Designing a nanobody against a DUF86 domain-containing protein

A largely helical surface that mixes small nonpolar patches with glutamines, serines and charged residues poses a chemical problem: a binder has to cover the greasy parts while offering partners to any polar groups it takes out of water. A nanobody faced such a site on a DUF86 domain-containing protein. All structures and outcomes here were computed, so a prediction, not an experiment, decided each verdict.

The target sequence was: MQGGCGDLGRPEAPDARADPGRGGGDMTPEQRLLDNLLDMQQAASEAIGFVSGSTLETFEREILTQRAVAMTFVLIAAAASRILSRFPDVASEHPDIAWSKIEELRNVVLRQYGDPDWPLVWDTVQKDLPTLIAQLDQLRHPHIQGE

The starting nanobody was: EVQLVESGGGVVQPGGSLRLSCAASGFTSPNYILYWYRQAAGIERELIASITSNGFPTYVDSVKGRFTISRDNSENTMYLQMNSLRAEDTGLYYCAAGDFGGRPGPIDFYWGQGTLVTVSS

A model of the two together, with the target as the first chain:
Amino acid sequence: MQGGCGDLGRPEAPDARADPGRGGGDMTPEQRLLDNLLDMQQAASEAIGFVSGSTLETFEREILTQRAVAMTFVLIAAAASRILSRFPDVASEHPDIAWSKIEELRNVVLRQYGDPDWPLVWDTVQKDLPTLIAQLDQLRHPHIQGE
Amino acid sequence: EVQLVESGGGVVQPGGSLRLSCAASGFTSPNYILYWYRQAAGIERELIASITSNGFPTYVDSVKGRFTISRDNSENTMYLQMNSLRAEDTGLYYCAAGDFGGRPGPIDFYWGQGTLVTVSS
């Protein structure tokens, strides 16, 4: 059908690999928030997975694992920074999530001098990230969680 | 399929104790986090405790010192020992799991059906 646009239905056919359900290709604010929450949750879950077979003692000696976990802290902090700057109302509505403390995770692993405090990094993964993952899941699915 | 089955709920007087269990099955990897949530009437479900595959526990302040989470990985079972129970602890207690899987993607959450705890005289 030509639709009301003269002789053509569309200026050009959509790419078969395209997502035809998306509007003009721009993400909505809700989609952008969801993507940030997913990035944050994914990085936190990766950190836990990377150390799941370790002890603190092995973690303190294994540079490959240390680097992988350090990168996850940078990614978590970056997602938190984007949420604080782009969705401040969402952050203020969820004060149970320590957004500013999470944002500072990059400073824990990106030191100007010396190595990170690996025992502190280890404790953060074991003590803080499981709760963060659960909090982020609730934020992504608040209606489902209430049923 | 992943399944979580809670048990051990019941009626107890204030100051009493209960021990909840969560039997977990269907995971293809031991790398998952186990959680306890509770839901009081008219309130949204709240996280109360978690335990990693390494056995490292966390607690919210309202239950810290009174509740103890533990897990037995050989039996894929998690426990919640609840002591010094208060009327405000009344609610439906859910076991949940965050499963990383062996594939890239978002962490999946799985939920049990809940076990009722009633704290009343």

Residues were numbered sequentially along each chain, not by an antibody scheme. Each candidate was made from, and compared with, the best design so far, called the reference. Changes were always in the binder, whose three binding loops are CDR1, CDR2 and CDR3.

The first candidate carried G105Q in CDR3, where the glycine only grazed target Gln42. This was probably a neutral change for predicted binding, and it was not kept. Gln105 found no steady partner, suggesting that it pointed toward solvent. The hydrogen bond from binder Thr52 to target Gln126 disappeared at no evident cost.

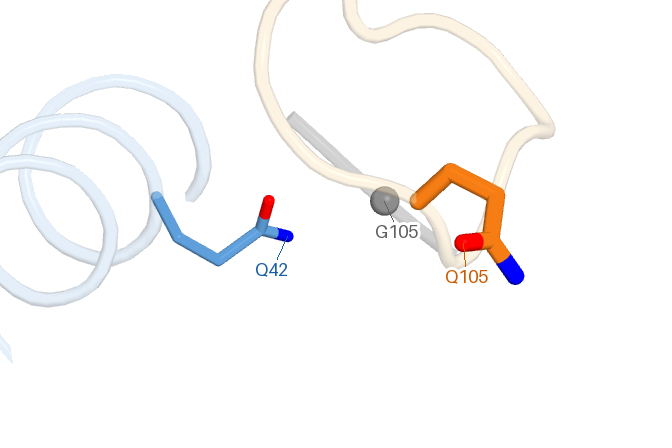
G105Q beside target Gln42, with the old residue gray, the new one orange and the target blue. Here and below, any dashes link polar atoms that lie close in one sampled model; the text follows the consensus of the predictions, so the two can differ.

Next came I33M in CDR1, where isoleucine rested against target Ile48 and Pro130. The candidate was predicted to bind far more loosely and was dropped. It could not be placed reliably on the target, so its contacts were unknown. Perhaps this patch needed a compact, branched side chain, for which long, flexible methionine was a poor substitute.

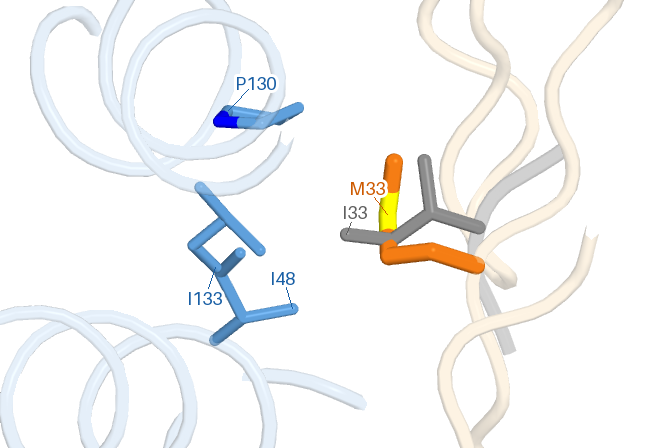
I33M with target Ile48, Pro130 and Ile133.

S50V and T58Q in CDR2 were combined with F109R in CDR3. On the target, Ser50 had brushed Pro130, Thr58 had leaned on Lys127, and Phe109 had covered Ile133, Ala134 and Asp137. With these swapped in, the nanobody ended up a much weaker predicted binder, and the reference stood. No trustworthy binding arrangement emerged. Trading an aromatic ring for a charge over nonpolar residues may have hurt, but the changes could not be separated.

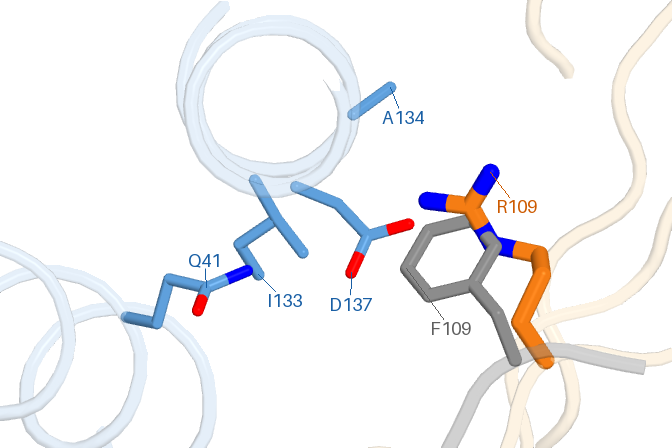
F109R with target Gln41, Ile133, Ala134 and Asp137.

G105S returned to the glycine at the edge of target Gln42. By prediction it was probably neutral, and it was not adopted. Ser105 made no lasting contact, while binder Ile107 picked up target Gln42 and binder Thr52 again lost its hydrogen bond. Position 105 appeared to tolerate a polar side chain without benefiting from it.

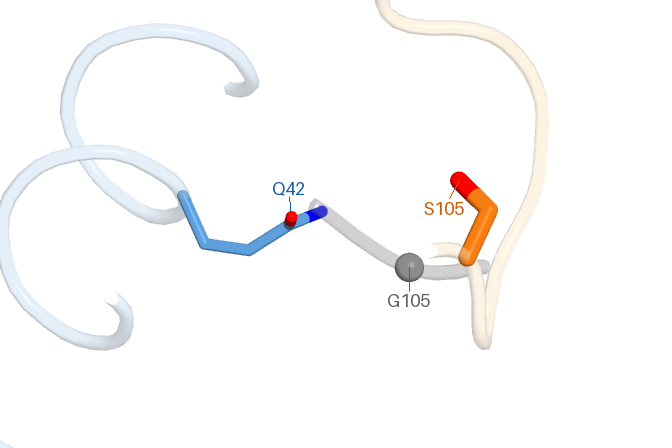
G105S beside target Gln42.

G98L altered another CDR3 glycine, one with no consistent target contact. This candidate was predicted to bind more tightly and became the reference. Leu98 settled against target Ile133, probably burying more nonpolar surface, and replacing glycine may also have steadied the loop. Because the change came alone, the gain could be assigned to it.

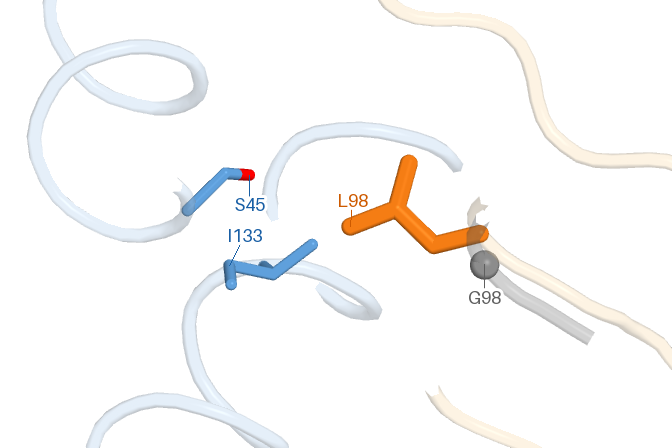
G98L with target Ser45 and Ile133.

Y35D, F56L and G105P changed CDR1, CDR2 and CDR3 respectively. Tyr35 had hydrogen-bonded to the backbone of target Pro130 while lying against that residue and Ala134. Phe56 had touched target Trp122 and Gln126, and Gly105 had skimmed target Gln42. The set was probably a far worse binder, as modelled, and was discarded. The complex became too uncertain to read. Removing both rings and putting a charge by a nonpolar patch were plausible causes, as was proline's restriction of the backbone.

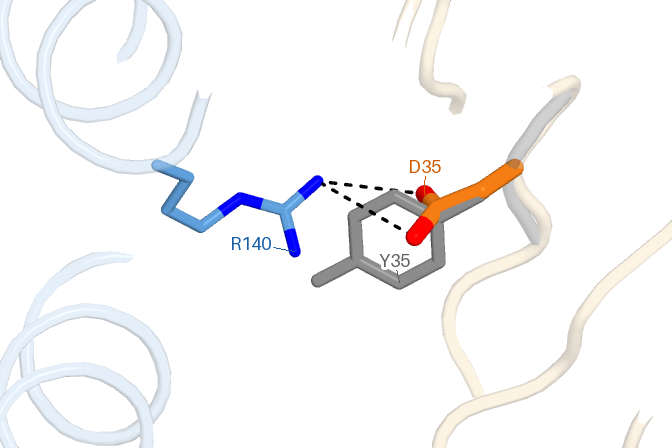
Y35D with target Arg140, the earlier binder superimposed on the candidate.

Another candidate joined N31Y in CDR1 and N54S in CDR2 with G105L. Asn31 had hydrogen-bonded to target Ser52, Asn54 had touched that serine and bonded to the backbone of target Val51, and Gly105 still grazed target Gln42. Predicted binding was much looser, so the reference stayed. No dependable placement was found. Disrupting the asparagines' hydrogen bonds could explain this, although the leucine might have contributed.

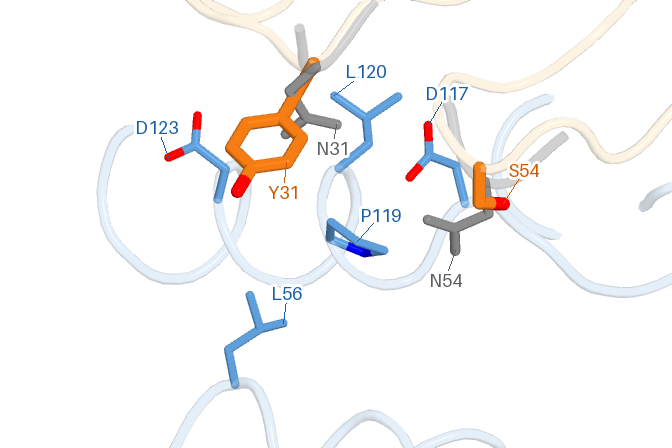
N54S and N31Y with target Leu56, Asp117, Pro119, Leu120 and Asp123, the earlier binder superimposed on the candidate.

S53Y and T58N in CDR2 came with D99E in CDR3. Ser53 had just reached target Ser52, Thr58 had rested on target Lys127, and Asp99 had no stable partner. The swaps produced a stronger predicted binder, and all were carried into the new reference. Tyr53 lay against target Ser52, and Asn58 hydrogen-bonded to the backbones of target Gln126 and Lys127. Binder Asn54 gained a bond to the backbone of target Gly53, while Glu99 remained unengaged. The CDR2 changes seemed the likelier contributors, since an asparagine amide pairs well with exposed backbone and tyrosine offers a broad face, but neither was tested alone.

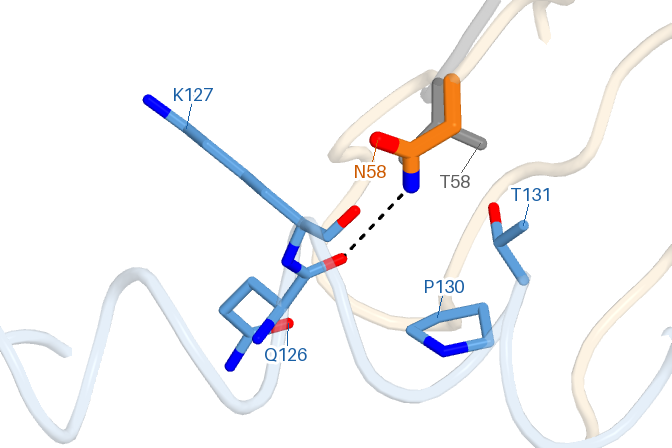
T58N with target Gln126, Lys127, Pro130 and Thr131.

Y35V, L98N and G105T replaced the tyrosine on target Pro130 and Ala134, the leucine on target Ile133, and the glycine near target Gln42. The prediction marked this as probably a much worse binder, and it was set aside. Its position on the target was unresolved. Valine cannot supply tyrosine's side-chain hydrogen bond, and polar asparagine is a poor match for isoleucine, so either could have mattered.

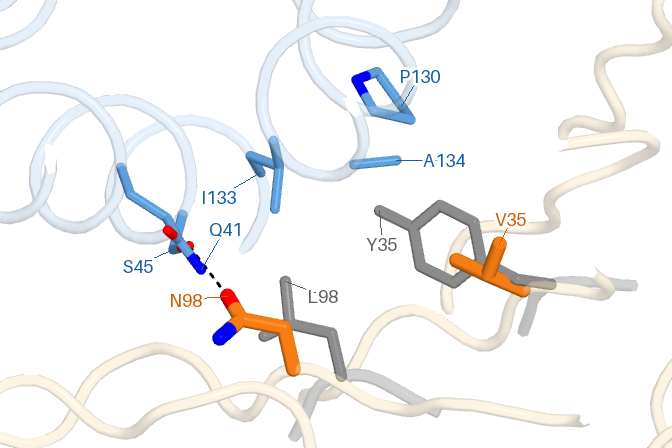
L98N and Y35V with target Gln41, Ser45, Pro130, Ile133 and Ala134.

N54L changed the asparagine that touched target Ser52 and bonded to the backbones of target Val51 and Gly53. The nanobody was expected to hold the target far more loosely, and the change was rejected. Leu54 instead met target Trp122, and binder Thr52 lost its bond to target Gln126. Leucine is close to asparagine in size but its side chain cannot hydrogen-bond, which suggested that polar pairing with this target loop was worth more than the new greasy contact.

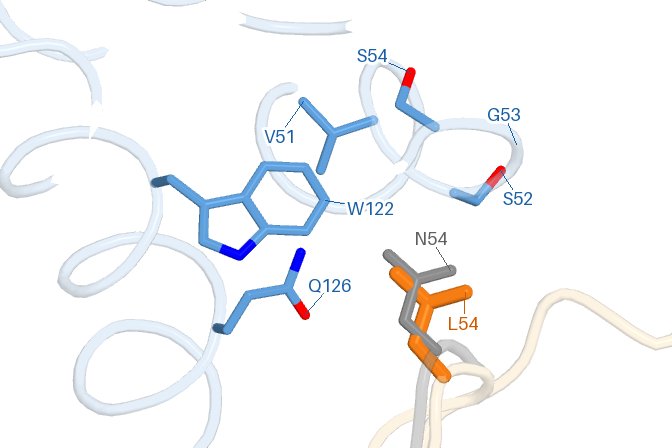
N54L with target Val51, Ser52, Gly53, Trp122 and Gln126.

Y53R, L98I and G105S altered the residues facing target Ser52, Ile133 and, faintly, Gln42. With them, the nanobody ended up weaker in predicted binding, leaving the reference in place. Ile98 still reached target Ile133, but Arg53 and Ser105 held no steady contacts. Binder Thr52 and Asn54 lost their bonds to target Gln126 and Gly53, and framework Leu47 left target Ala134, although binder Asn31 and Ile107 gained contacts. Losing the tyrosine may have loosened CDR2, though isoleucine's different branching could also have played a part.

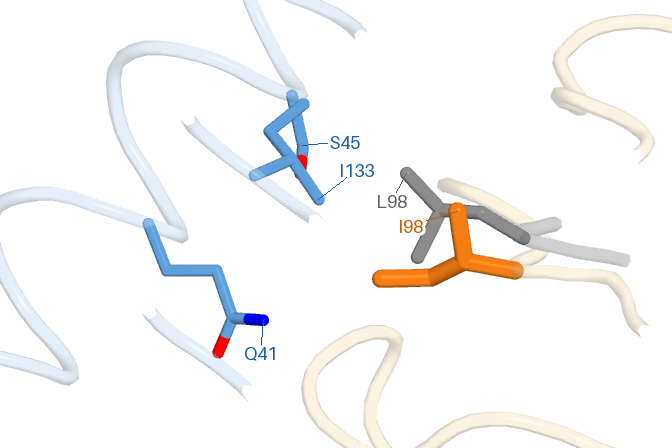
L98I with target Gln41, Ser45 and Ile133.

F56Y in CDR2 was tried with G105S and I107V in CDR3. In the reference, Phe56 lay on target Trp122 and Gln126, Gly105 brushed target Gln42, and Ile107 touched target Gln41 and Gln42. This was probably a better binder by prediction, and it became the reference. Tyr56 kept the ring's contacts, added target Lys127 and hydrogen-bonded to target Trp122. Val107 added target Leu38 and bonded through its backbone to target Arg140. Ser105 stayed marginal, and framework Leu47 lost target Thr131. The added hydroxyl at 56 and a reseated CDR3 were both plausible sources of the gain.

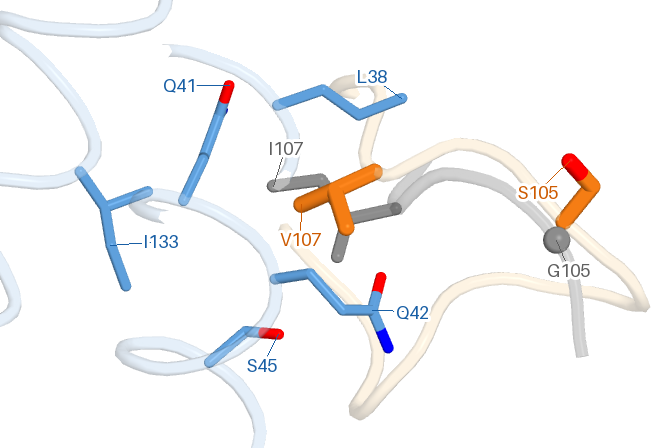
I107V and G105S with target Leu38, Gln41, Gln42, Ser45 and Ile133.

Y35K, Y56R and F100I each replaced a ring: Tyr35 on target Pro130 and Ala134, Tyr56 on target Trp122, Gln126 and Lys127, and CDR3's Phe100 on target Ser45, Glu46, Gly49 and Phe50. Computed binding was far looser, and the candidate was dropped. It had no convincing docked position. Flexible cations and a smaller aliphatic residue probably could not replace those flat surfaces, though their shares of the loss were unknown.

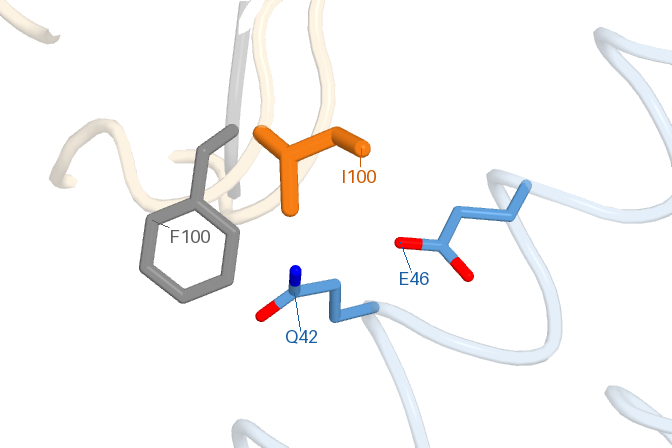
F100I with target Gln42 and Glu46, the earlier binder superimposed on the candidate.

F100R, P106D and V107L all fell in CDR3. Phe100 had lain along the target helix around Gly49, Pro106 had grazed target Leu38, and Val107 had engaged target Leu38, Gln41, Gln42 and Arg140. These swaps left a far weaker predicted binder and were not kept. The nanobody shifted: Arg100 touched only target Glu46, Asp106 had no steady partner, and Leu107 kept its packing but lost the bond to target Arg140. CDR2 also shed contacts, suggesting that the disturbance spread across the interface.

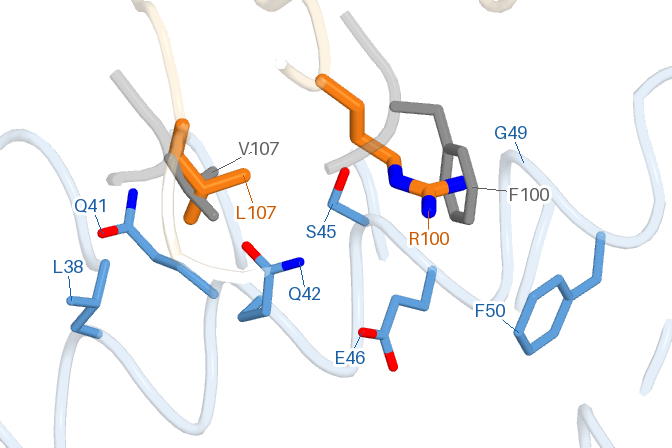
V107L and F100R with target Leu38, Gln41, Gln42, Ser45, Glu46, Gly49 and Phe50.

F109K replaced the CDR3 ring lying on target Ile133 and Asp137. It was probably a worse binder, as modelled, and the reference held. Lys109 formed a salt bridge with target Asp137 but no longer covered Ile133. Charges are already well solvated in water, so pairing them likely did not repay the lost nonpolar contact.

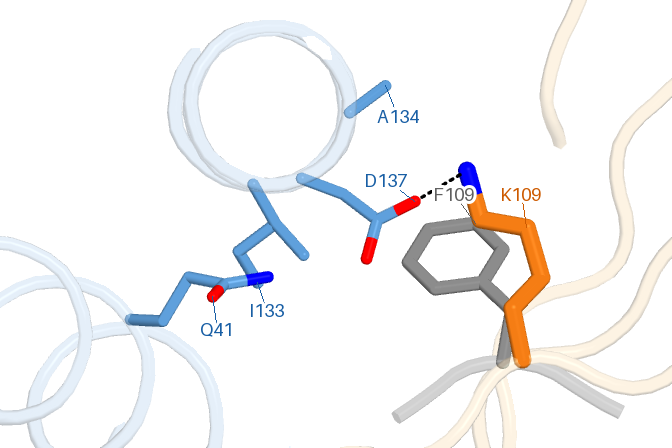
F109K with target Gln41, Ile133, Ala134 and Asp137.

The best design overall was the twelfth candidate, which had accumulated S53Y, F56Y, T58N, G98L, D99E, G105S and I107V. It was predicted to bind far better than the starting nanobody, with a confidently modelled interface.

Its sequence was: EVQLVESGGGVVQPGGSLRLSCAASGFTSPNYILYWYRQAAGIERELIASITYNGYPNYVDSVKGRFTISRDNSENTMYLQMNSLRAEDTGLYYCAALEFGGRPSPVDFYWGQGTLVTVSS

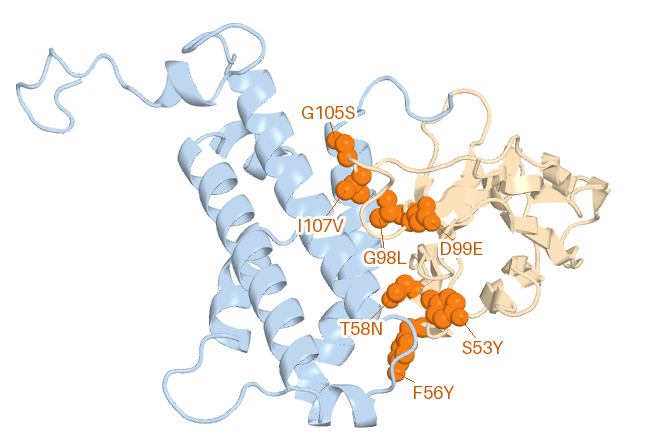
The final complex, with the target pale blue, the binder pale orange and side chains that differ from the start as orange spheres.

For this target, the predictions favored nonpolar cover over Ile48, Pro130, Ile133 and Ala134, supplied by the binder's branched Ile33, hydrogen-bonding Tyr35, Leu98 and aromatic Phe109. Where target backbone was available they favored amides, most clearly binder Asn54 and probably Asn58. Rings at binder positions 53, 56 and 100 and a compact valine at 107 were also favored, though only on the evidence of grouped changes, while position 105 accepted glycine, serine or glutamine. The predictions argued against methionine at 33, leucine in place of the amide at 54, and trading interface rings for charged side chains, even where a salt bridge could form.